# Fitting a helical minibinder to a PIN family toxin

How can a binder cover a patch of small and nonpolar side chains while also satisfying the charged and polar groups around it? That is the problem posed by this site on a putative toxin-antitoxin system toxin component of the PIN family, from unclassified Anaerolineae. All structures and outcomes here are computed predictions rather than measurements, and real binding may differ.

The target: MGRTNLPTRRSKPKYRQSGGKNNMLIVLDTNVLISGLLNPNGVPGQIVKQVLARVIRLAVDRRILGEYHAVTERPHLKINPLDRQTTLAAIDASSLRTDSQPLDLSPKDVIDPKDLPFAEVAVASHAQFLVTGNRKHFGFMQRFNIPVLSPAEFIEKIQDDKIEG

The starting 72-residue minibinder: MRRRRLSRRERRKEREKRRKEKPLYRKFYRLFRGIHAAADAGELSPKQAQKAFLAAVSLQKALLRAIAEAFA

Structure prediction before any mutation:
């Protein structure tokens, strides 16, 4: 029973998302990463653990990775340095590196220009979610069909999808 | 008093610590990449890849702890 020569016209997304059981692709706001490193047993910490377990994959670019490294190094945040280094090495190695383009936005849409890399990467990577504690800054994402969820909403969503968790 | 000397000594310790940490970071970066690639190729199941990734995280943390203790 051989494999048939099926037409190879199957258009696949660039990311390997085929269901809810494999790597889910998201864009993660830096503040959620910080919160997860500060409180590993809280909701943001659960998200970081799932990244480290390869349940969740992050989409990033150079700007986002640079921000992750710079902000988590700040001494006043009191992030555990061992947790920081291990988490950043895993993120650097396992994240989907994304080339993006500026979004078609009016100046009124952009509350904080520092949010743009996250939005741009989310659209370009076809991320399933953008996860942030500051959802009001990303109202314009509705036009690009990328759901924006708080950490709590995100964890609830993936737990409901798994059922029987 | 000798505040200048303590500050220079502390900076020297920090440079030495970073010198040891940088090669470790690169080694674990390559290890994580290898696990990810093996999972993508189907050589590891998702569950096997998860276990391997978490084990590598734990090992890196233990080695970083050993370095930190040497410079405490």
């Amino acid at each position: 029973m051989g494999r048939t020569n099926l037409p190879t016209r199957r258009s696949k997304p660039k990311y390997r998302q085929s269901g809810g059981k494999n790597n889910m692709l998201i864009v993660l706001d830096t503040n959620v990463l910080i919160s997860g490193l500060l409180n590993p047993n809280g909701v943001p910490g659960q998200i970081v653990k799932q990244v480290l377990a390869r349940v969740i994959r992050l989409a990033v670019d150079r700007r986002i990775l640079g921000e992750y490294h710079a902000v988590t190094e700040r001494p006043h945040l009191k992030i555990n340095p061992l947790d920081r280094q291990t988490t950043l090495a895993a993120i650097d190695a396992s994240s989907l590196r994304t080339d993006s383009q500026p979004l078609d936005l009016s100046p009124k849409d952009v509350i904080d220009p520092k949010d743009l890399p996250f939005a741009e990467v989310a659209v370009a990577s076809h991320a399933q979610f953008l996860v942030t504690g500051n959802r009001k800054h990303f109202g314009f994402m509705q036009r690009f069909n990328i759901p924006v969820l708080s950490p709590a909403e995100f964890i609830e969503k993936i737990q409901d999808d798994k059922i029987e968790g | 008093m000798r505040r200048r000397r303590l500050s220079r000594r502390e900076r020297r310790k920090e440079r030495e610590k970073r010198r040891k940490e940088k090669p470790l970071y690169r080694k674990f970066y390559r290890l994580f990449r290898g696990i990810h690639a093996a999972a993508d190729a189907g050589e590891l199941s998702p569950k096997q890849a998860q276990k391997a990734f978490l084990a590598a995280v734990s090992l890196q943390k233990a080695l970083l702890r050993a370095i930190a203790e040497a410079f405490a």

The binder's first helix lays Y25, Y29 and F32 along the target helix that carries A89, A90 and A93. Its second helix sets F53, L54 and V57 against target L52, then continues past target T86 and L82. This design is the current lead until a variant outranks it, and each variant is made from, and compared with, the current lead.

## Variant 1

What happens with A to V at position 39 and Q to N at position 60? The variant ranks far worse.

In the current lead, binder A39 only grazes target R54, while binder Q60 rests on target T86. Valine adds bulk and asparagine shortens the reach by a carbon, but the variant cannot be placed reliably on the target, and neither edit can be singled out.

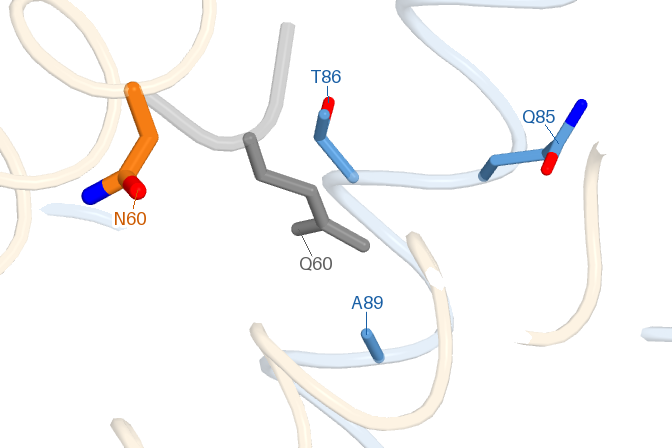
Q to N at position 60, laid onto the earlier pose, with the old side chain gray, the new one orange and target Q85, T86 and A89 blue. The close-ups each come from a single predicted structure, whose polar contacts are dashed; the text goes by what most predictions agree on, which may be fewer bonds.

## Variant 2

How about H to K at position 36 with A to G at position 49? This pair is predicted to bind far worse.

Binder H36 hydrogen bonds to target R54 and R57, and binder A49 lies against that same R54. No dependable pose survives the edits. Lysine may be repelled by the arginines, and glycine may loosen the helix while giving up a packing methyl group.

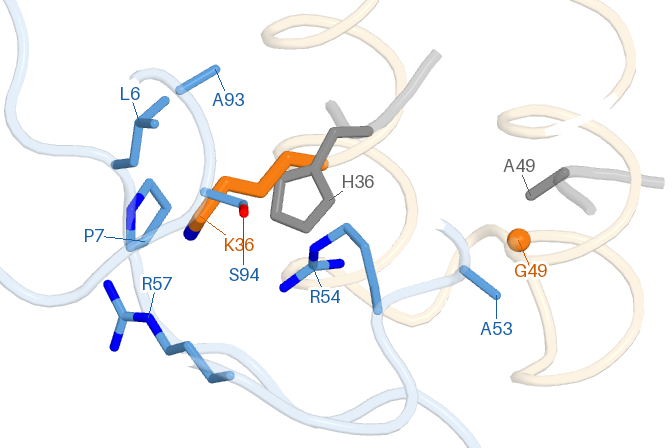
H to K at position 36 and A to G at position 49, with target residues including R54 and R57.

## Variant 3

What follows from L to W at position 54 and Q to N at position 60? The result scores far below the current lead.

Binder L54 covers target L52 and A53, whereas the larger tryptophan meets target K49 and L52. Binder N60 loses glutamine's contact with target T86. The pose shifts, bringing binder F28 onto target T86 but taking binder F32 off target A93. Either edit could be responsible.

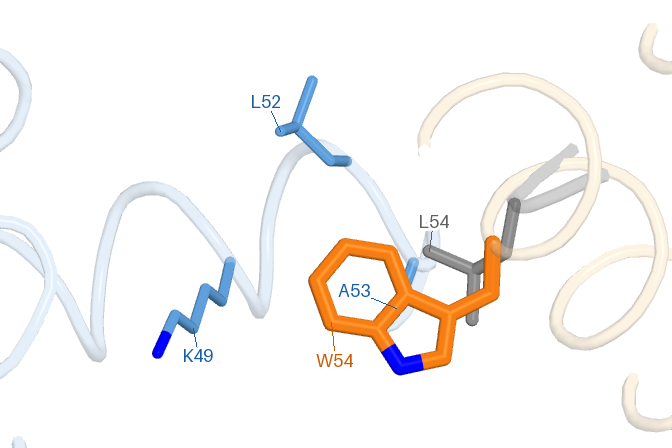
L to W at position 54, beside target K49, L52 and A53.

## Variant 4

Where do H to E at position 36 and P to D at position 46 take the design? They are predicted to boost binding, and both enter the current lead.

Histidine's hydrogen bonds give way to salt bridges from binder E36 to target K21 and R54, plus packing and a hydrogen bond with target S94. Binder position 46 stays peripheral, brushing target N22 and now R54. Matching an acid to this basic patch is the likely gain, though the edits are not tested apart.

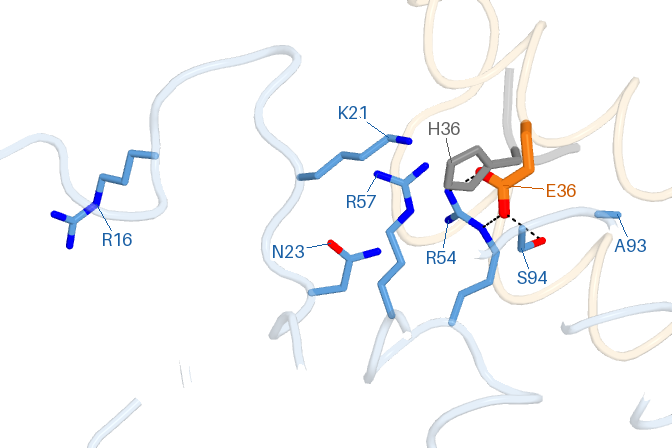
H to E at position 36, with target residues including K21, R54, R57 and S94.

## Variant 5

What does Q to V at position 60 do alone? It is predicted to diminish binding sharply.

Glutamine lies against target T86, but with valine the binder's placement becomes uncertain. A short, branched side chain may fail to span the gap, and it also suits a helix less well.

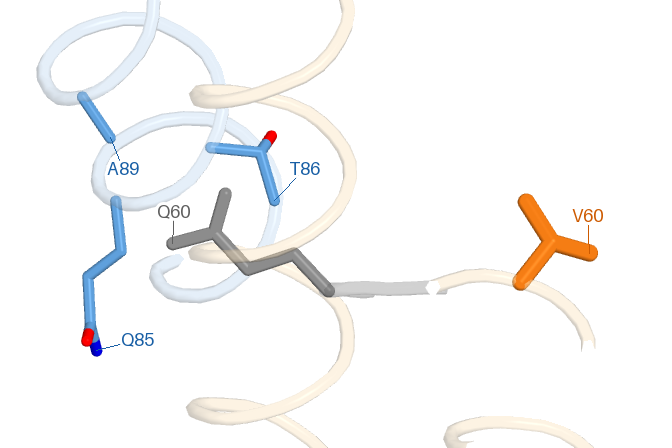
Q to V at position 60, laid onto the earlier pose near target Q85, T86 and A89.

## Variant 6

How does the design take R to N at position 2 and F to E at position 53? It is expected to be a much weaker binder.

Binder R2 sits in a loop without lasting target contact, while binder F53 nestles among target L52, R54, A90 and S94. The variant has no trustworthy pose, plausibly because a carboxylate is costly to bury where the ring fits.

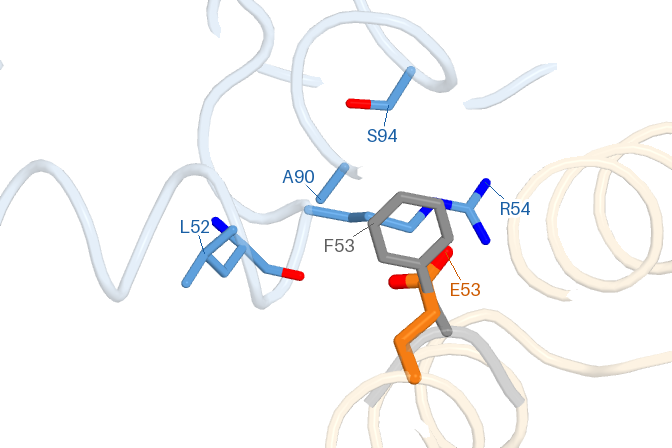
F to E at position 53, with target L52, R54, A90 and S94.

## Variant 7

And Q to F at position 50 with V to H at position 57? This variant ranks far worse.

Binder Q50 skims target A53, R54 and V55, and binder V57 skims target L52 and T86. The new rings might crowd the second helix, but no reliable pose emerges, and such light contacts do not explain the size of the drop.

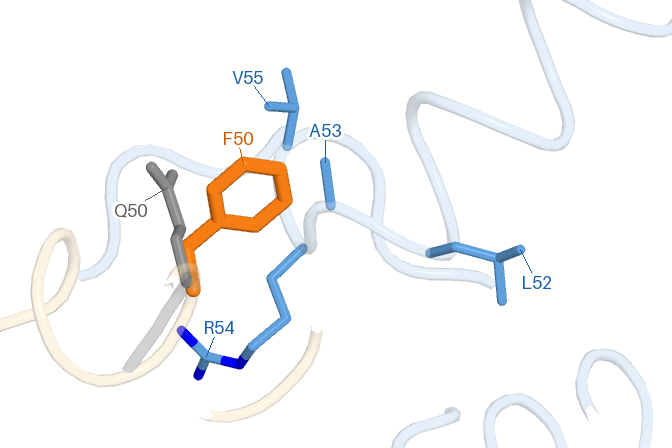
Q to F at position 50, laid onto the earlier pose beside target L52, A53, R54 and V55.

## Variant 8

What comes of F to L at position 53 and R to V at position 65? Predicted binding is far worse.

The edits remove the binder's ring from target L52, R54, A90 and S94, and its long arginine from target L82, leaving no convincing pose. Both replacements are nonpolar but smaller, so lost reach at either position may be the cause.

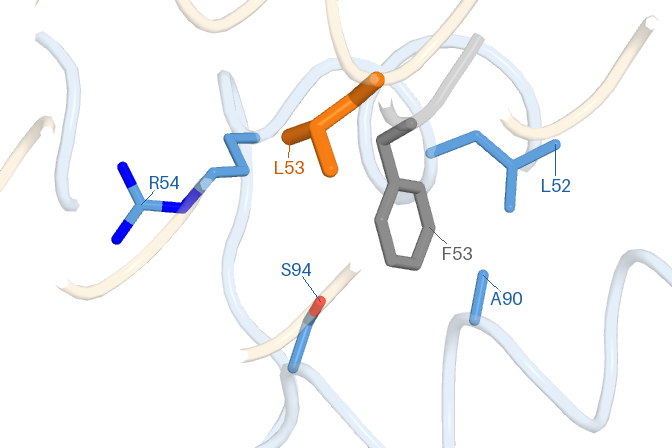
F to L at position 53, with target L52, R54, A90 and S94.

## Variant 9

What about R to F at position 4 and D to N at position 46? The ranking is about the same, so neither is kept.

Binder position 4, in a loop, has no steady partner either way. Binder N46 turns a glancing contact with target R54 into a hydrogen bond, and binder Q50 and V57 settle onto target R54 and L52, respectively. Extra contacts need not improve a design.

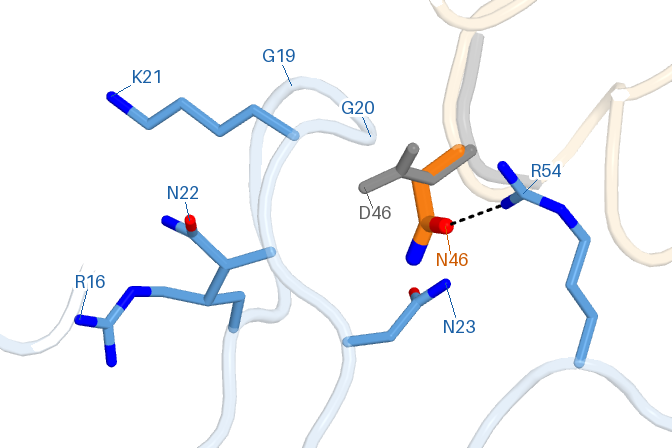
D to N at position 46, with target residues including K21, N22 and R54.

## Variant 10

How do R to F at position 2 and Y to A at position 25 fare? They score below the current lead.

Binder position 2 still holds nothing. Binder Y25 lies against target L88 and A89, hydrogen bonding to their backbone and to target D92. Alanine does none of this, which probably explains the decline. Binder E36 also loses its hydrogen bond to target S94.

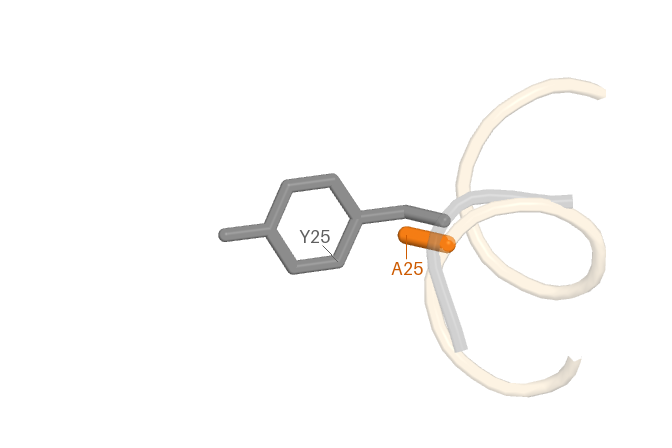
Y to A at position 25, with the old binder laid onto the new pose and no target residue near enough to draw.

## Variant 11

What is the effect of Q to Y at position 60? The variant is predicted to bind better and becomes the current lead.

Tyrosine keeps the contact with target T86 and extends it to Q85. The gain comes even though binder Y25 lets go of target L88 and binder E21 loses a hydrogen bond to target Q85. Beside the valine and asparagine variants, this suggests that position 60 rewards reach and a broad packing surface.

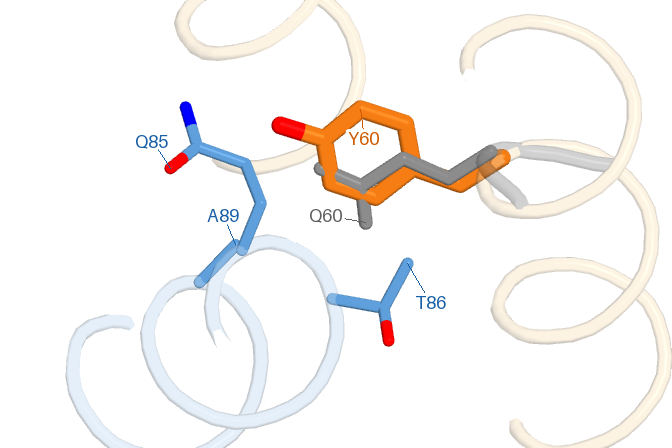
Q to Y at position 60, beside target Q85, T86 and A89.

## Variant 12

Where do K to R at position 61 and R to F at position 65 land? They score about level with the current lead and are not carried forward.

Binder R61 preserves lysine's salt bridge to target D83 and its packing on T86, and adds target L82. Binder F65 leans on L82 just as arginine does. The replacements seem to do much the same jobs.

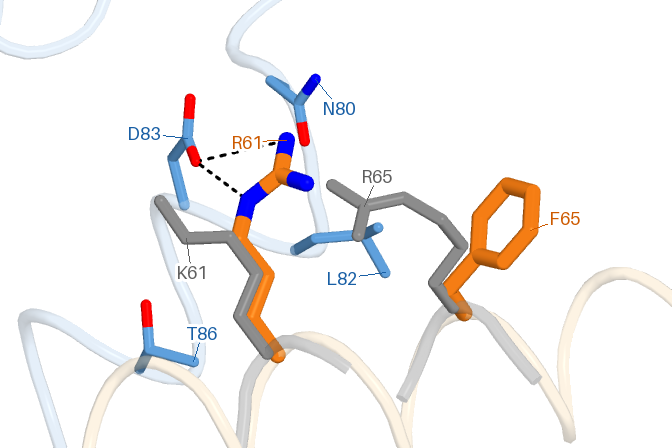
K to R at position 61 and R to F at position 65, with target N80, L82, D83 and T86.

## Variant 13

What should we expect from F to R at position 32 and A to H at position 68? The pair ranks better, and both join the current lead.

Binder F32 covers target A89, A90 and A93. Arginine keeps A90 and A93 and adds hydrogen bonds to target S94 and the backbone of L52, as suits a nonpolar stem with a polar tip. Binder H68 meets target L82 and hydrogen bonds to Q85, where alanine has no lasting contact.

The pose shifts too, with binder F28 moving onto target A89 and A90 and binder A49 leaving target R54. The credit cannot be divided between the edits.

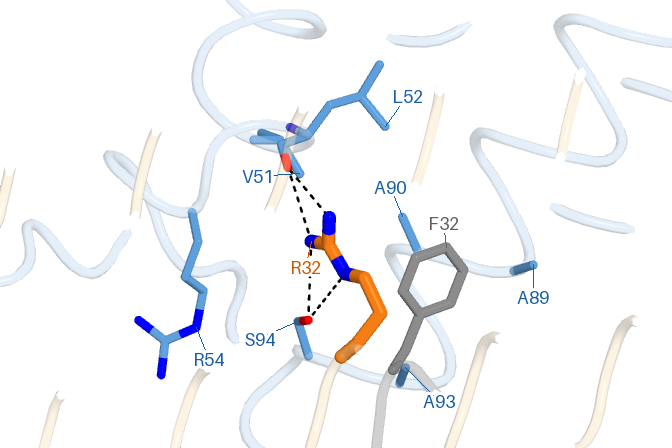
F to R at position 32, with target residues including L52, A90, A93 and S94.

## Variant 14

What does E to Y at position 36 bring? The variant is expected to be a far weaker binder.

In the current lead, binder E36 forms salt bridges with target R54 and R57. With tyrosine, no pose can be trusted. This lone edit points to the value of the negative charge, although the ring's bulk may also matter.

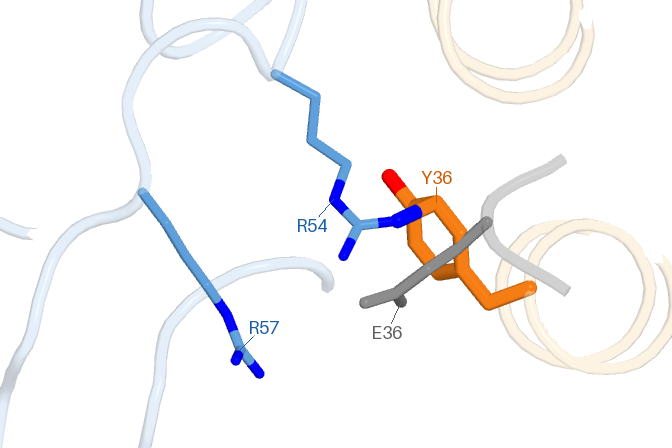
E to Y at position 36, with target R54 and R57.

## Variant 15

How does F to D at position 53 compare? It ranks worse.

Phenylalanine now rests on target A53 and R54. Aspartate keeps both contacts and adds a salt bridge to R54, but the pose moves. Binder R32 leaves target A90 and A93 and approaches the like charge of target R54, while binder Y25 loses its hydrogen bond to target D92. These changes appear to outweigh the new bridge.

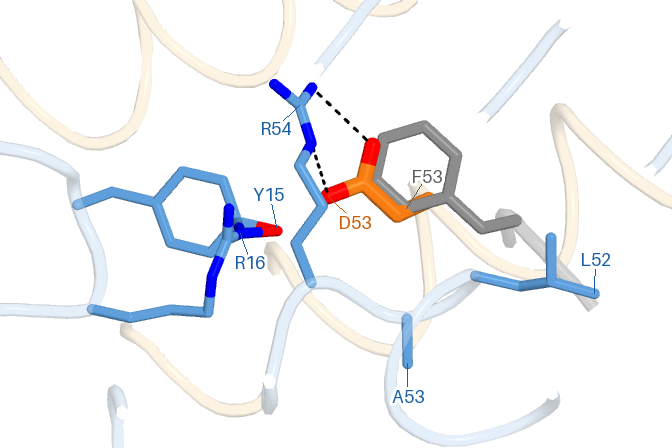
F to D at position 53, with target residues including L52, A53 and R54.

## Variant 16

What happens with E to Q at position 21? Predicted binding is essentially unchanged, and the current lead stands.

Both binder side chains hydrogen bond to target Q85. That partner is neutral, which may be why an amide serves as well as an acid.

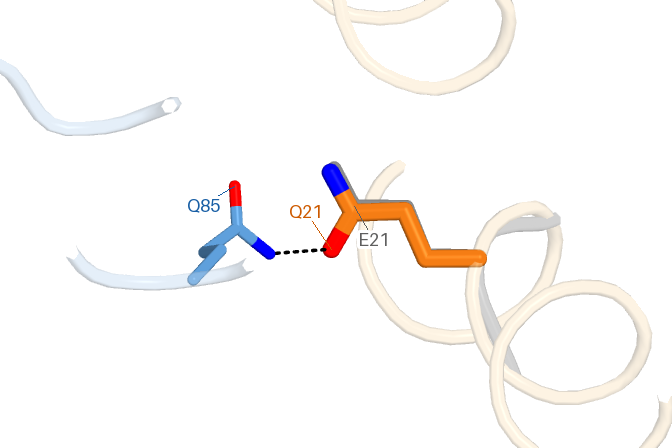
E to Q at position 21, beside target Q85.

## What this target wants

The best design is variant 13, which ranks far better than the start. It carries F to R at position 32, H to E at position 36, P to D at position 46, Q to Y at position 60 and A to H at position 68.

Its sequence: MRRRRLSRRERRKEREKRRKEKPLYRKFYRLRRGIEAAADAGELSDKQAQKAFLAAVSLYKALLRAIHEAFA

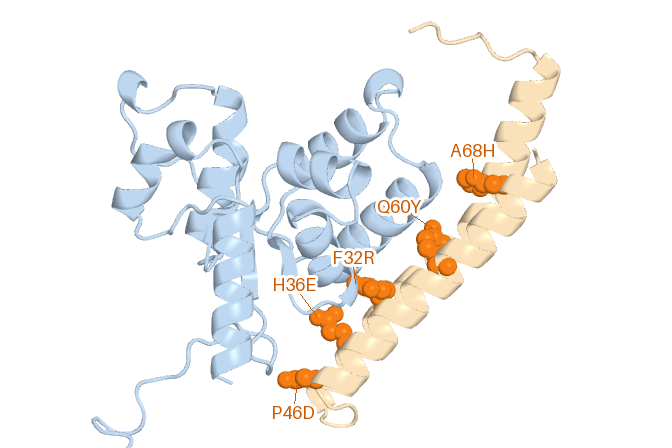
The whole final complex, with the target pale blue, the binder pale orange and side chains that differ from the start as orange spheres.

The predictions most clearly favor an acid at binder position 36, facing target R54 and R57, and a long aromatic side chain at position 60, over target T86 and A89. They also favor keeping binder Y25 against target A89 and D92, and binder F53 against target A53 and R54. Binder R32 and H68, each combining packing with hydrogen bonding, are favored as a pair. Binder L54 and V57 cover target L52 in the model, and either lysine or arginine at position 61 can pair with target D83.

The predictions argue against short side chains at binder position 60, tyrosine at 36 and an acid at 53. With less certainty, because the edits come in pairs, they also disfavor lysine at 36, alanine at 25, leucine at 53 and bulky rings at 50, 54 and 57. Overall, they favor a binder whose helices keep the target's small and nonpolar residues covered while meeting its charges with opposite ones.